Trying side-chain swaps in a nanobody against a nematode PDZ domain

A phenylalanine on one of the target's helices lies where two loops of the binder meet. The target is a PDZ domain-containing protein from Dorylaimia, possibly just one domain of it, and the binder is a nanobody of 124 residues. All structures and binding changes here are computed predictions, and none has been observed experimentally.

Target sequence: MSTTETVTVRMSRSDPSTIWGFRLHGGKEFSTPLVISKVTERSLSERAGLKEGDQVVSISGRSAASMFHKEAQEAIFACGDNVELVVQRY

Starting nanobody: QVQLVESGGGLVQAGGSLTLSCVASGRTDSINVMGWFRQAPGKEREFVAAIILSYGITNYADSVKGRFTISRDDAKNTVYLQMNSLKPEETAVYYCAADDNPFGWDNEGDVDYWGQGTQVTVSS

Residues are numbered sequentially along each chain, without an antibody numbering scheme. That phenylalanine is target F77, and against it rest I52 and Y55 of the binder's CDR2 loop and P102 and F103 of its CDR3 loop. Binder F103 also lies against target W20, F22, Q73 and I76, while its backbone hydrogen-bonds to the target backbone from W20 to F22. Nearby, binder D99 and D110 form salt bridges with target R23 and K38, respectively. Each mutant is made from the best design so far and compared with it.

The first mutant is N107→R in CDR3, which is predicted to help binding. The asparagine only grazes target K38, whereas the longer arginine lies against target T40 and hydrogen-bonds to the backbone of E41. Binder P102 also gains contact with target Q73. The added reach to a target loop may account for the gain, and R107 is kept.

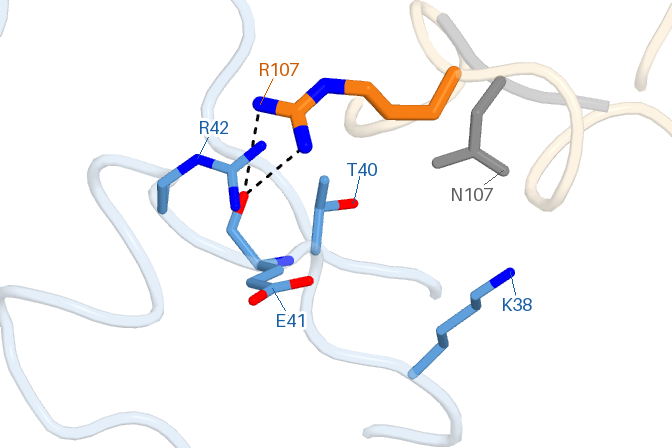
N107→R near target K38, T40, E41 and R42, with the old side chain in gray, the new one in orange and target residues in blue. Dashes in these pictures mark polar contacts in a single prediction; only those that persist from model to model count as bonds in the text.

With R107→I, binding is expected to stay about level. Isoleucine still touches target T40 but cannot make the side-chain hydrogen bond to E41. Binder G104 gains a backbone bond to target F22, while binder G109 and D110 lose bonds to target K38 and T40. The E41 bond therefore seems dispensable, though R107 stays.

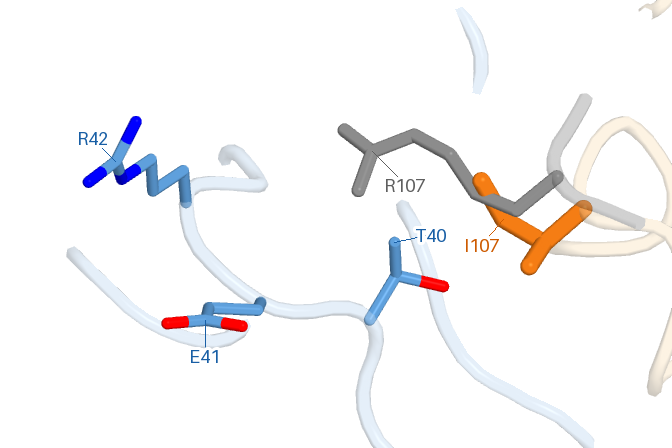
R107→I beside target T40, E41 and R42.

In CDR1, N32→F is predicted to be an affinity-reducing change. The asparagine hydrogen-bonds to Q73 on the target helix, and the phenyl ring replaces that bond with packing against target K70 and Q73. Binder P102 also loses contact with Q73, and D110 its bond to target T40. This polar patch appears to suit a small hydrogen-bonding side chain, so N32 remains.

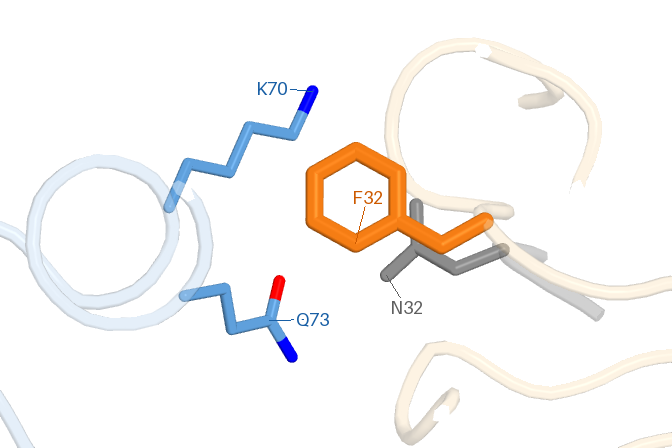
N32→F beside target K70 and Q73.

The F103→L mutant, in CDR3, is modelled to engage the target far less strongly than the best design so far. Phenylalanine fits among target W20, F22, Q73, I76 and F77, but with leucine the binder cannot be placed reliably. Leucine is also hydrophobic, so the pocket probably needs the size and flat shape of a ring. The swap is dropped.

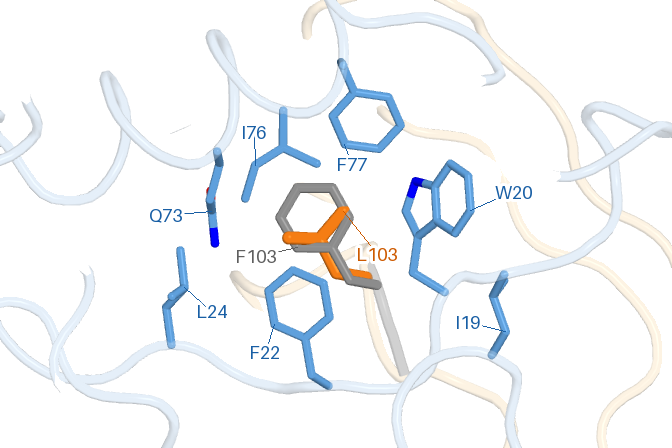
F103→L among target residues including W20, F22, I76 and F77.

The prediction for F103→P is a large setback, and no dependable binding arrangement emerges. Proline lacks the aromatic ring, and it also restricts the backbone and removes its amide hydrogen just where the binder pairs with target W20, G21 and F22. Any of these could contribute, and F103 is retained.

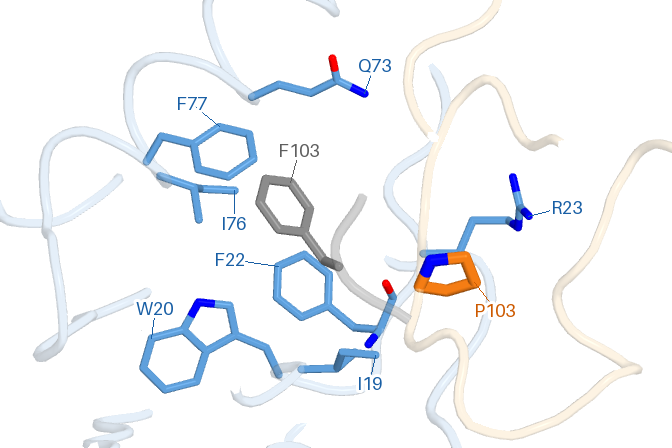
F103→P laid onto the earlier design's pose, near target W20, F22, Q73, I76 and F77.

For predicted binding, G104→A in CDR3 is beneficial. Glycine only brushes target I19, G21 and F22, while alanine settles against G21 and F22. Its methyl group plausibly fills a small gap, and since alanine is less flexible than glycine, it may also steady the loop beside binder F103. A104 joins R107 in the best design so far.

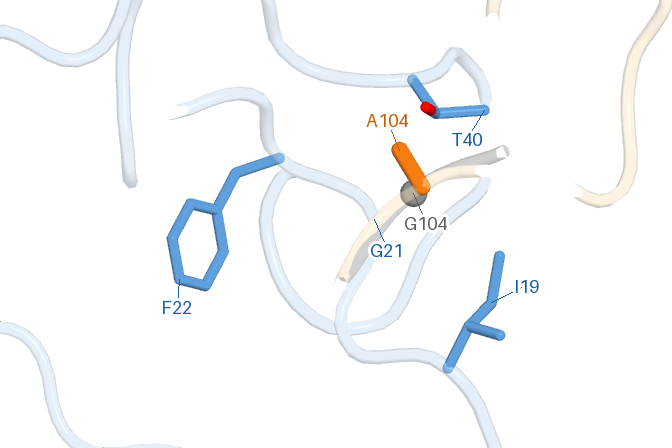
G104→A near target I19, G21, F22 and T40.

The reversal R107→N neither helps nor hurts predicted binding to any clear degree. The contacts with target T40 and E41 disappear, and asparagine finds no lasting partner, but binder A104 and D110 make new contacts with target R23. Arginine's earlier advantage thus seems to depend on the rest of the loop, which now carries A104. With nothing gained by reverting, R107 stays.

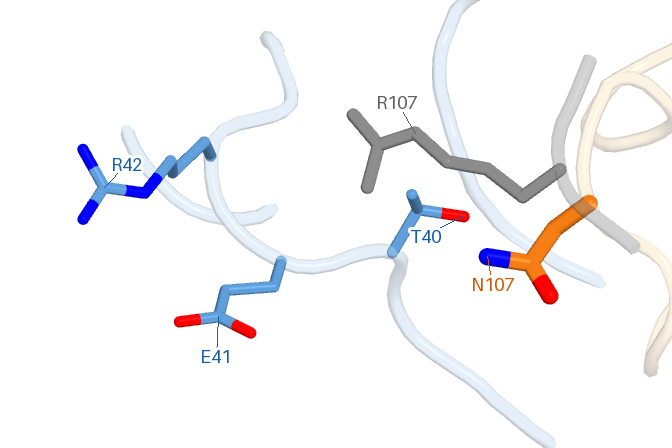
R107→N near target T40, E41 and R42.

Once S54→Y is made in CDR2, binding is expected to remain much the same. Serine is at the fringe of target F77, and tyrosine makes no consistent contact despite its size. Elsewhere, new polar links to target K70 and R23 come with lost contacts to target Q73 and F22. Extra bulk seems to offer little when it finds no partner, and S54 remains.

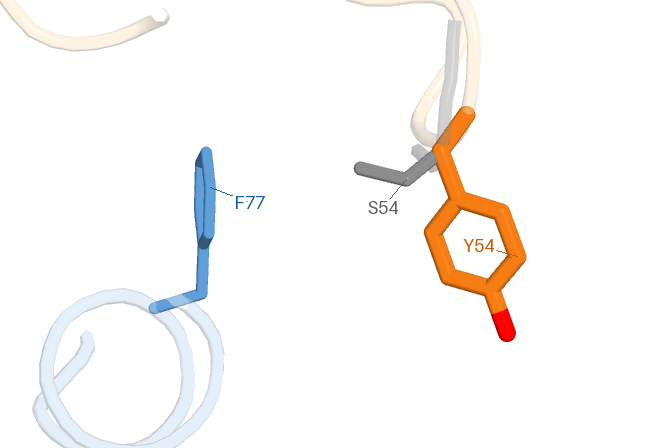
S54→Y near target F77.

W105→Y in CDR3 is computed to be a strongly affinity-enhancing change. Both rings rest against I19 in a target loop. Binder I57 gains contact with target P16, but binder F103 loses its backbone bond to target F22, A104 loses contact with that same residue, and R107 comes near the like-charged target R42. These shifts do not explain so large a gain, although the smaller ring may fit more comfortably. Y105 is carried forward.

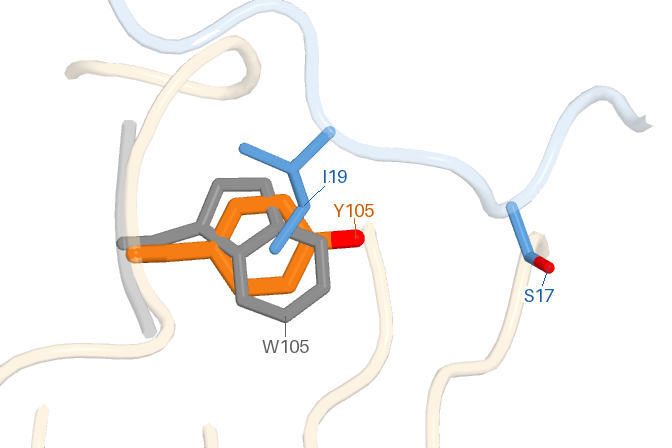
W105→Y beside target S17 and I19.

The I57→F mutant, in CDR2, is predicted to engage the target about as strongly as the best design so far. Either side chain lies against target P16 and S17, and the only addition is packing between binder N59 and S17. This loop surface seems to accept either hydrophobic shape, so I57 is left in place.

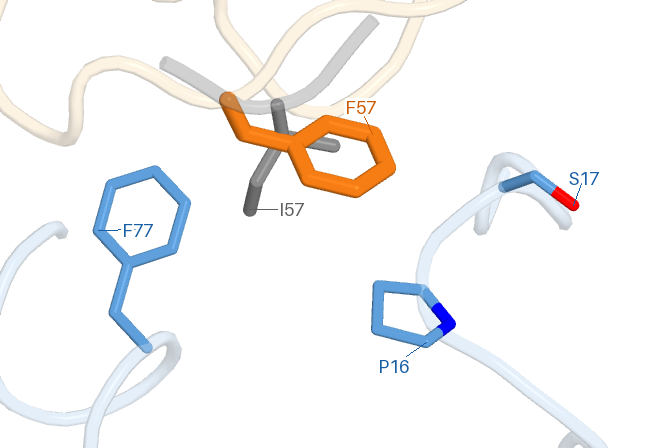
I57→F near target P16, S17 and F77.

For F103→I, the forecast is a severe setback. The phenylalanine's contacts with target W20, F22, Q73, I76 and F77 give way to a complex too uncertain to interpret. Isoleucine branches closer to the backbone than leucine does, yet neither stands in for the ring, which suggests that hydrophobicity alone is insufficient. F103 stays.

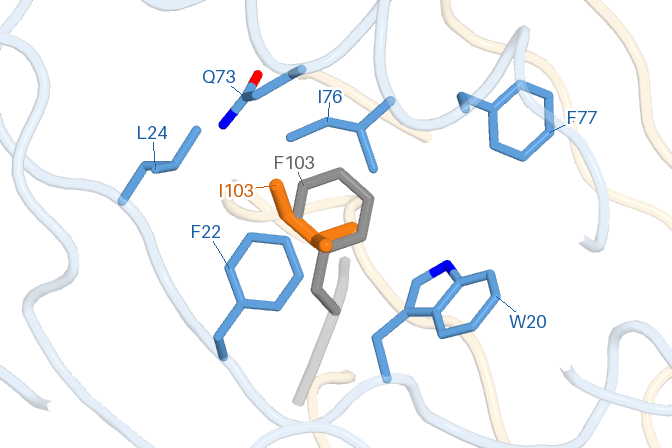
F103→I among target W20, F22, L24, Q73, I76 and F77.

P102→V in CDR3 is predicted to be harmful to binding. Proline rests on target F77, and valine touches both F77 and Q73, while binder I57 loses contact with target P16. The local contacts do not explain the decline. Proline's rigid backbone may help position the neighbouring F103, and it is kept.

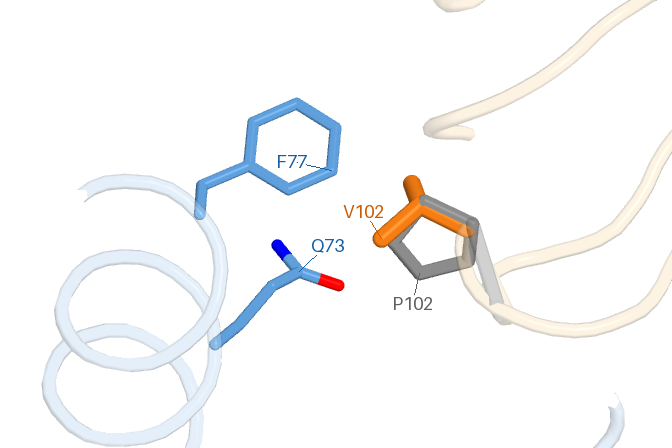
P102→V beside target Q73 and F77.

Next comes D99→T in CDR3, which helps binding in the prediction. Aspartate forms a salt bridge with target R23, whereas threonine hardly reaches it. However, binder D112 now bridges to R23, and the backbone of binder D100 bonds to target Q73. Binder D110 loses a backbone bond to R23, and R107 is no longer close to target R42. Giving up a salt bridge can apparently pay when another acidic residue takes over, and T99 is adopted.

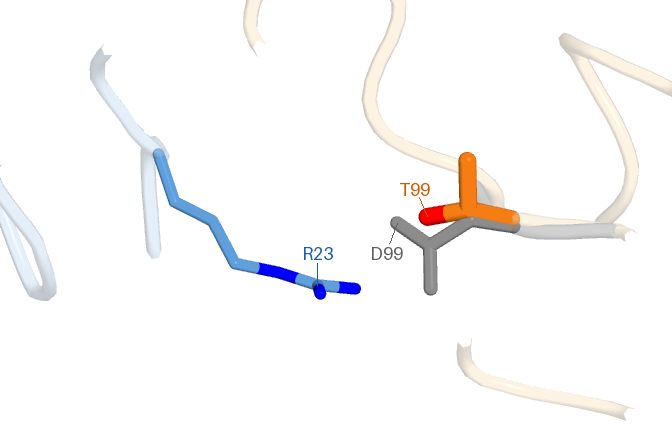
D99→T beside target R23.

With D106→M in CDR3, binding is expected to fall sharply. The aspartate lies against target I19, so a hydrophobic replacement might look suitable, yet the methionine mutant has no trustworthy modelled position on the target. The I19 contact does not explain this. Aspartate may support the shape of the binder's loop, and it is retained.

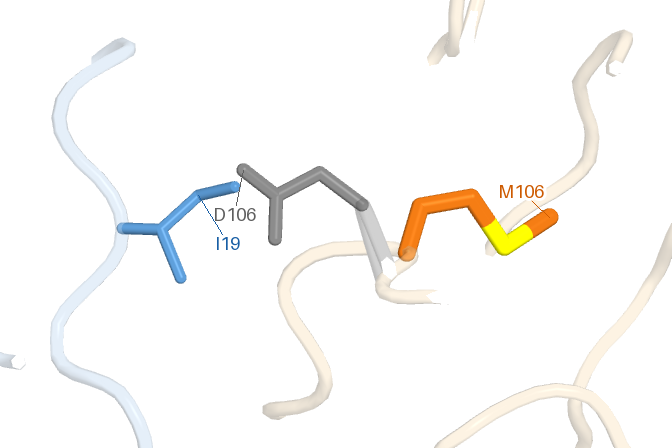
D106→M laid onto the earlier design's pose, near target I19.

R107→I, now made alongside A104, Y105 and T99, is predicted to be an affinity-neutral change. Arginine contacts target T40 and the backbone of E41, while isoleucine only skims T40. Losing these interactions again costs little, suggesting a tolerant position at the edge of the interface. The design keeps R107.

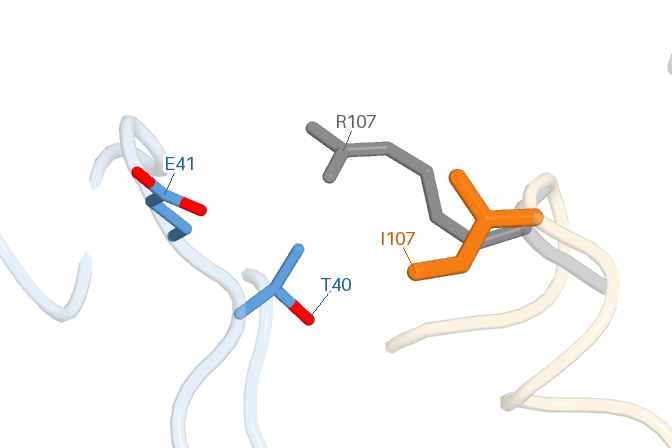
R107→I near target T40 and E41.

The F103→S mutant is computed to engage the target much more weakly than the best design so far, and its placement is unreliable. A small, polar serine would leave most of the space among target W20, F22, I76 and F77 empty. That fits the apparent need for a ring, and the swap is discarded.

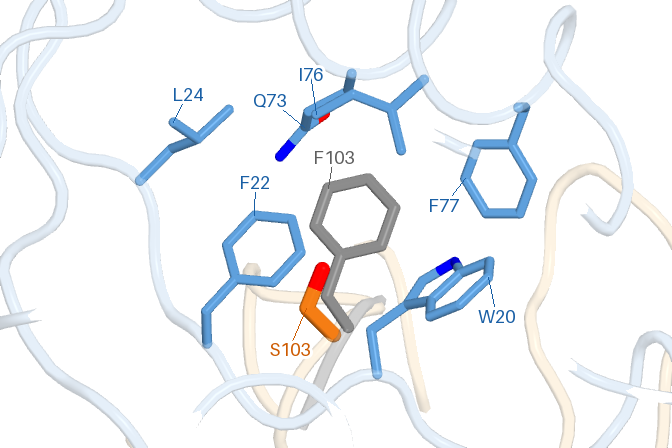
F103→S laid onto the earlier design's pose, among target W20, F22, Q73, I76 and F77.

F103→Y amounts to a predicted setback, though a milder one than the other swaps at this position. Tyrosine preserves the packing with target W20, F22, Q73 and I76 and the backbone bond to G21. It adds a hydrogen bond to the backbone of Q73 but loses contact with F77. The ring seems sufficient to hold the binder in place, while the hydroxyl may shift it or be costly to bury. F103 remains.

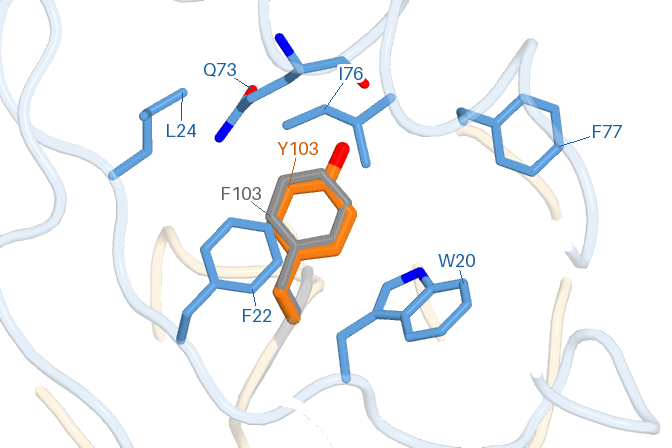
F103→Y among target W20, F22, Q73, I76 and F77.

For modelled binding, Y105→H is harmful. Histidine still touches target I19, but binder N59 loses its hydrogen bond to the backbone of target S17. The smaller, more polar ring may cover I19 less well. Since tyrosine also outperforms the larger tryptophan, a particular fit probably matters more than size, and Y105 stays.

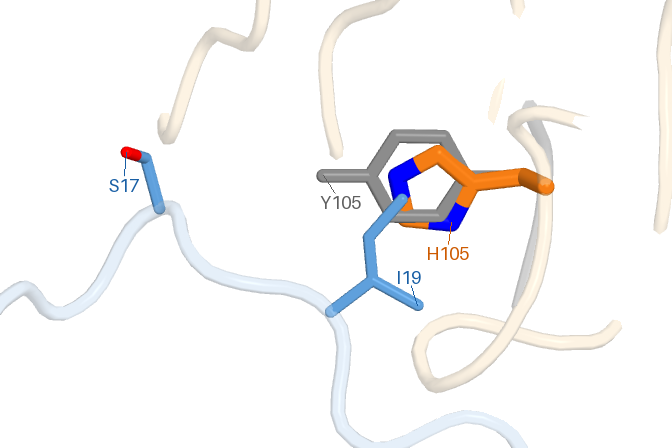
Y105→H beside target S17 and I19.

The best design overall carries D99→T + G104→A + W105→Y + N107→R, all in CDR3. It is predicted to bind far better than the starting nanobody, and its interface is modelled with confidence.

Final nanobody: QVQLVESGGGLVQAGGSLTLSCVASGRTDSINVMGWFRQAPGKEREFVAAIILSYGITNYADSVKGRFTISRDDAKNTVYLQMNSLKPEETAVYYCAATDNPFAYDREGDVDYWGQGTQVTVSS

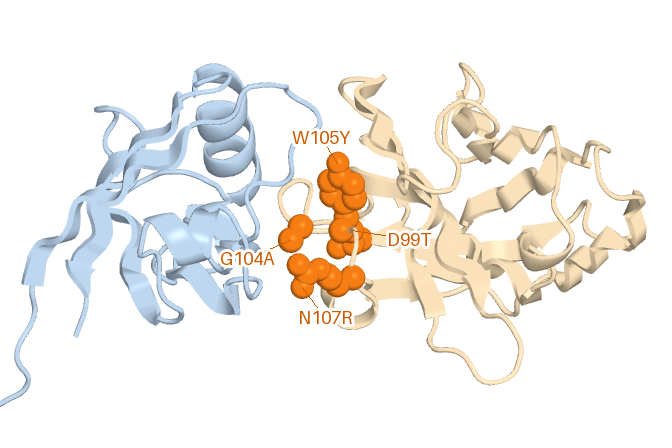
The final complex, with the target in pale blue, the binder in pale orange and the side chains that differ from the start as orange spheres.

Against this target, the predictions favor above all a phenylalanine at binder position 103, seated among target W20, F22, Q73, I76 and F77 with its backbone bonded to G21. Around it, they prefer proline at binder 102 against target F77, alanine at 104 against target G21, and tyrosine at 105 and aspartate at 106 against target I19. Binder I52 and Y55 also cover F77, though neither is varied here.

At the polar margins, the predictions favor asparagine at binder 32 for target Q73 and threonine at 99, with binder D100 and D112 pairing with target R23 and binder D110 with target K38. Binder positions 54, 57 and, in the later designs, 107 tolerate the alternatives tried. The swaps to avoid are any that remove the ring at 103, methionine at 106 and, at a smaller predicted cost, tyrosine at 103, phenylalanine at 32, valine at 102 and histidine at 105.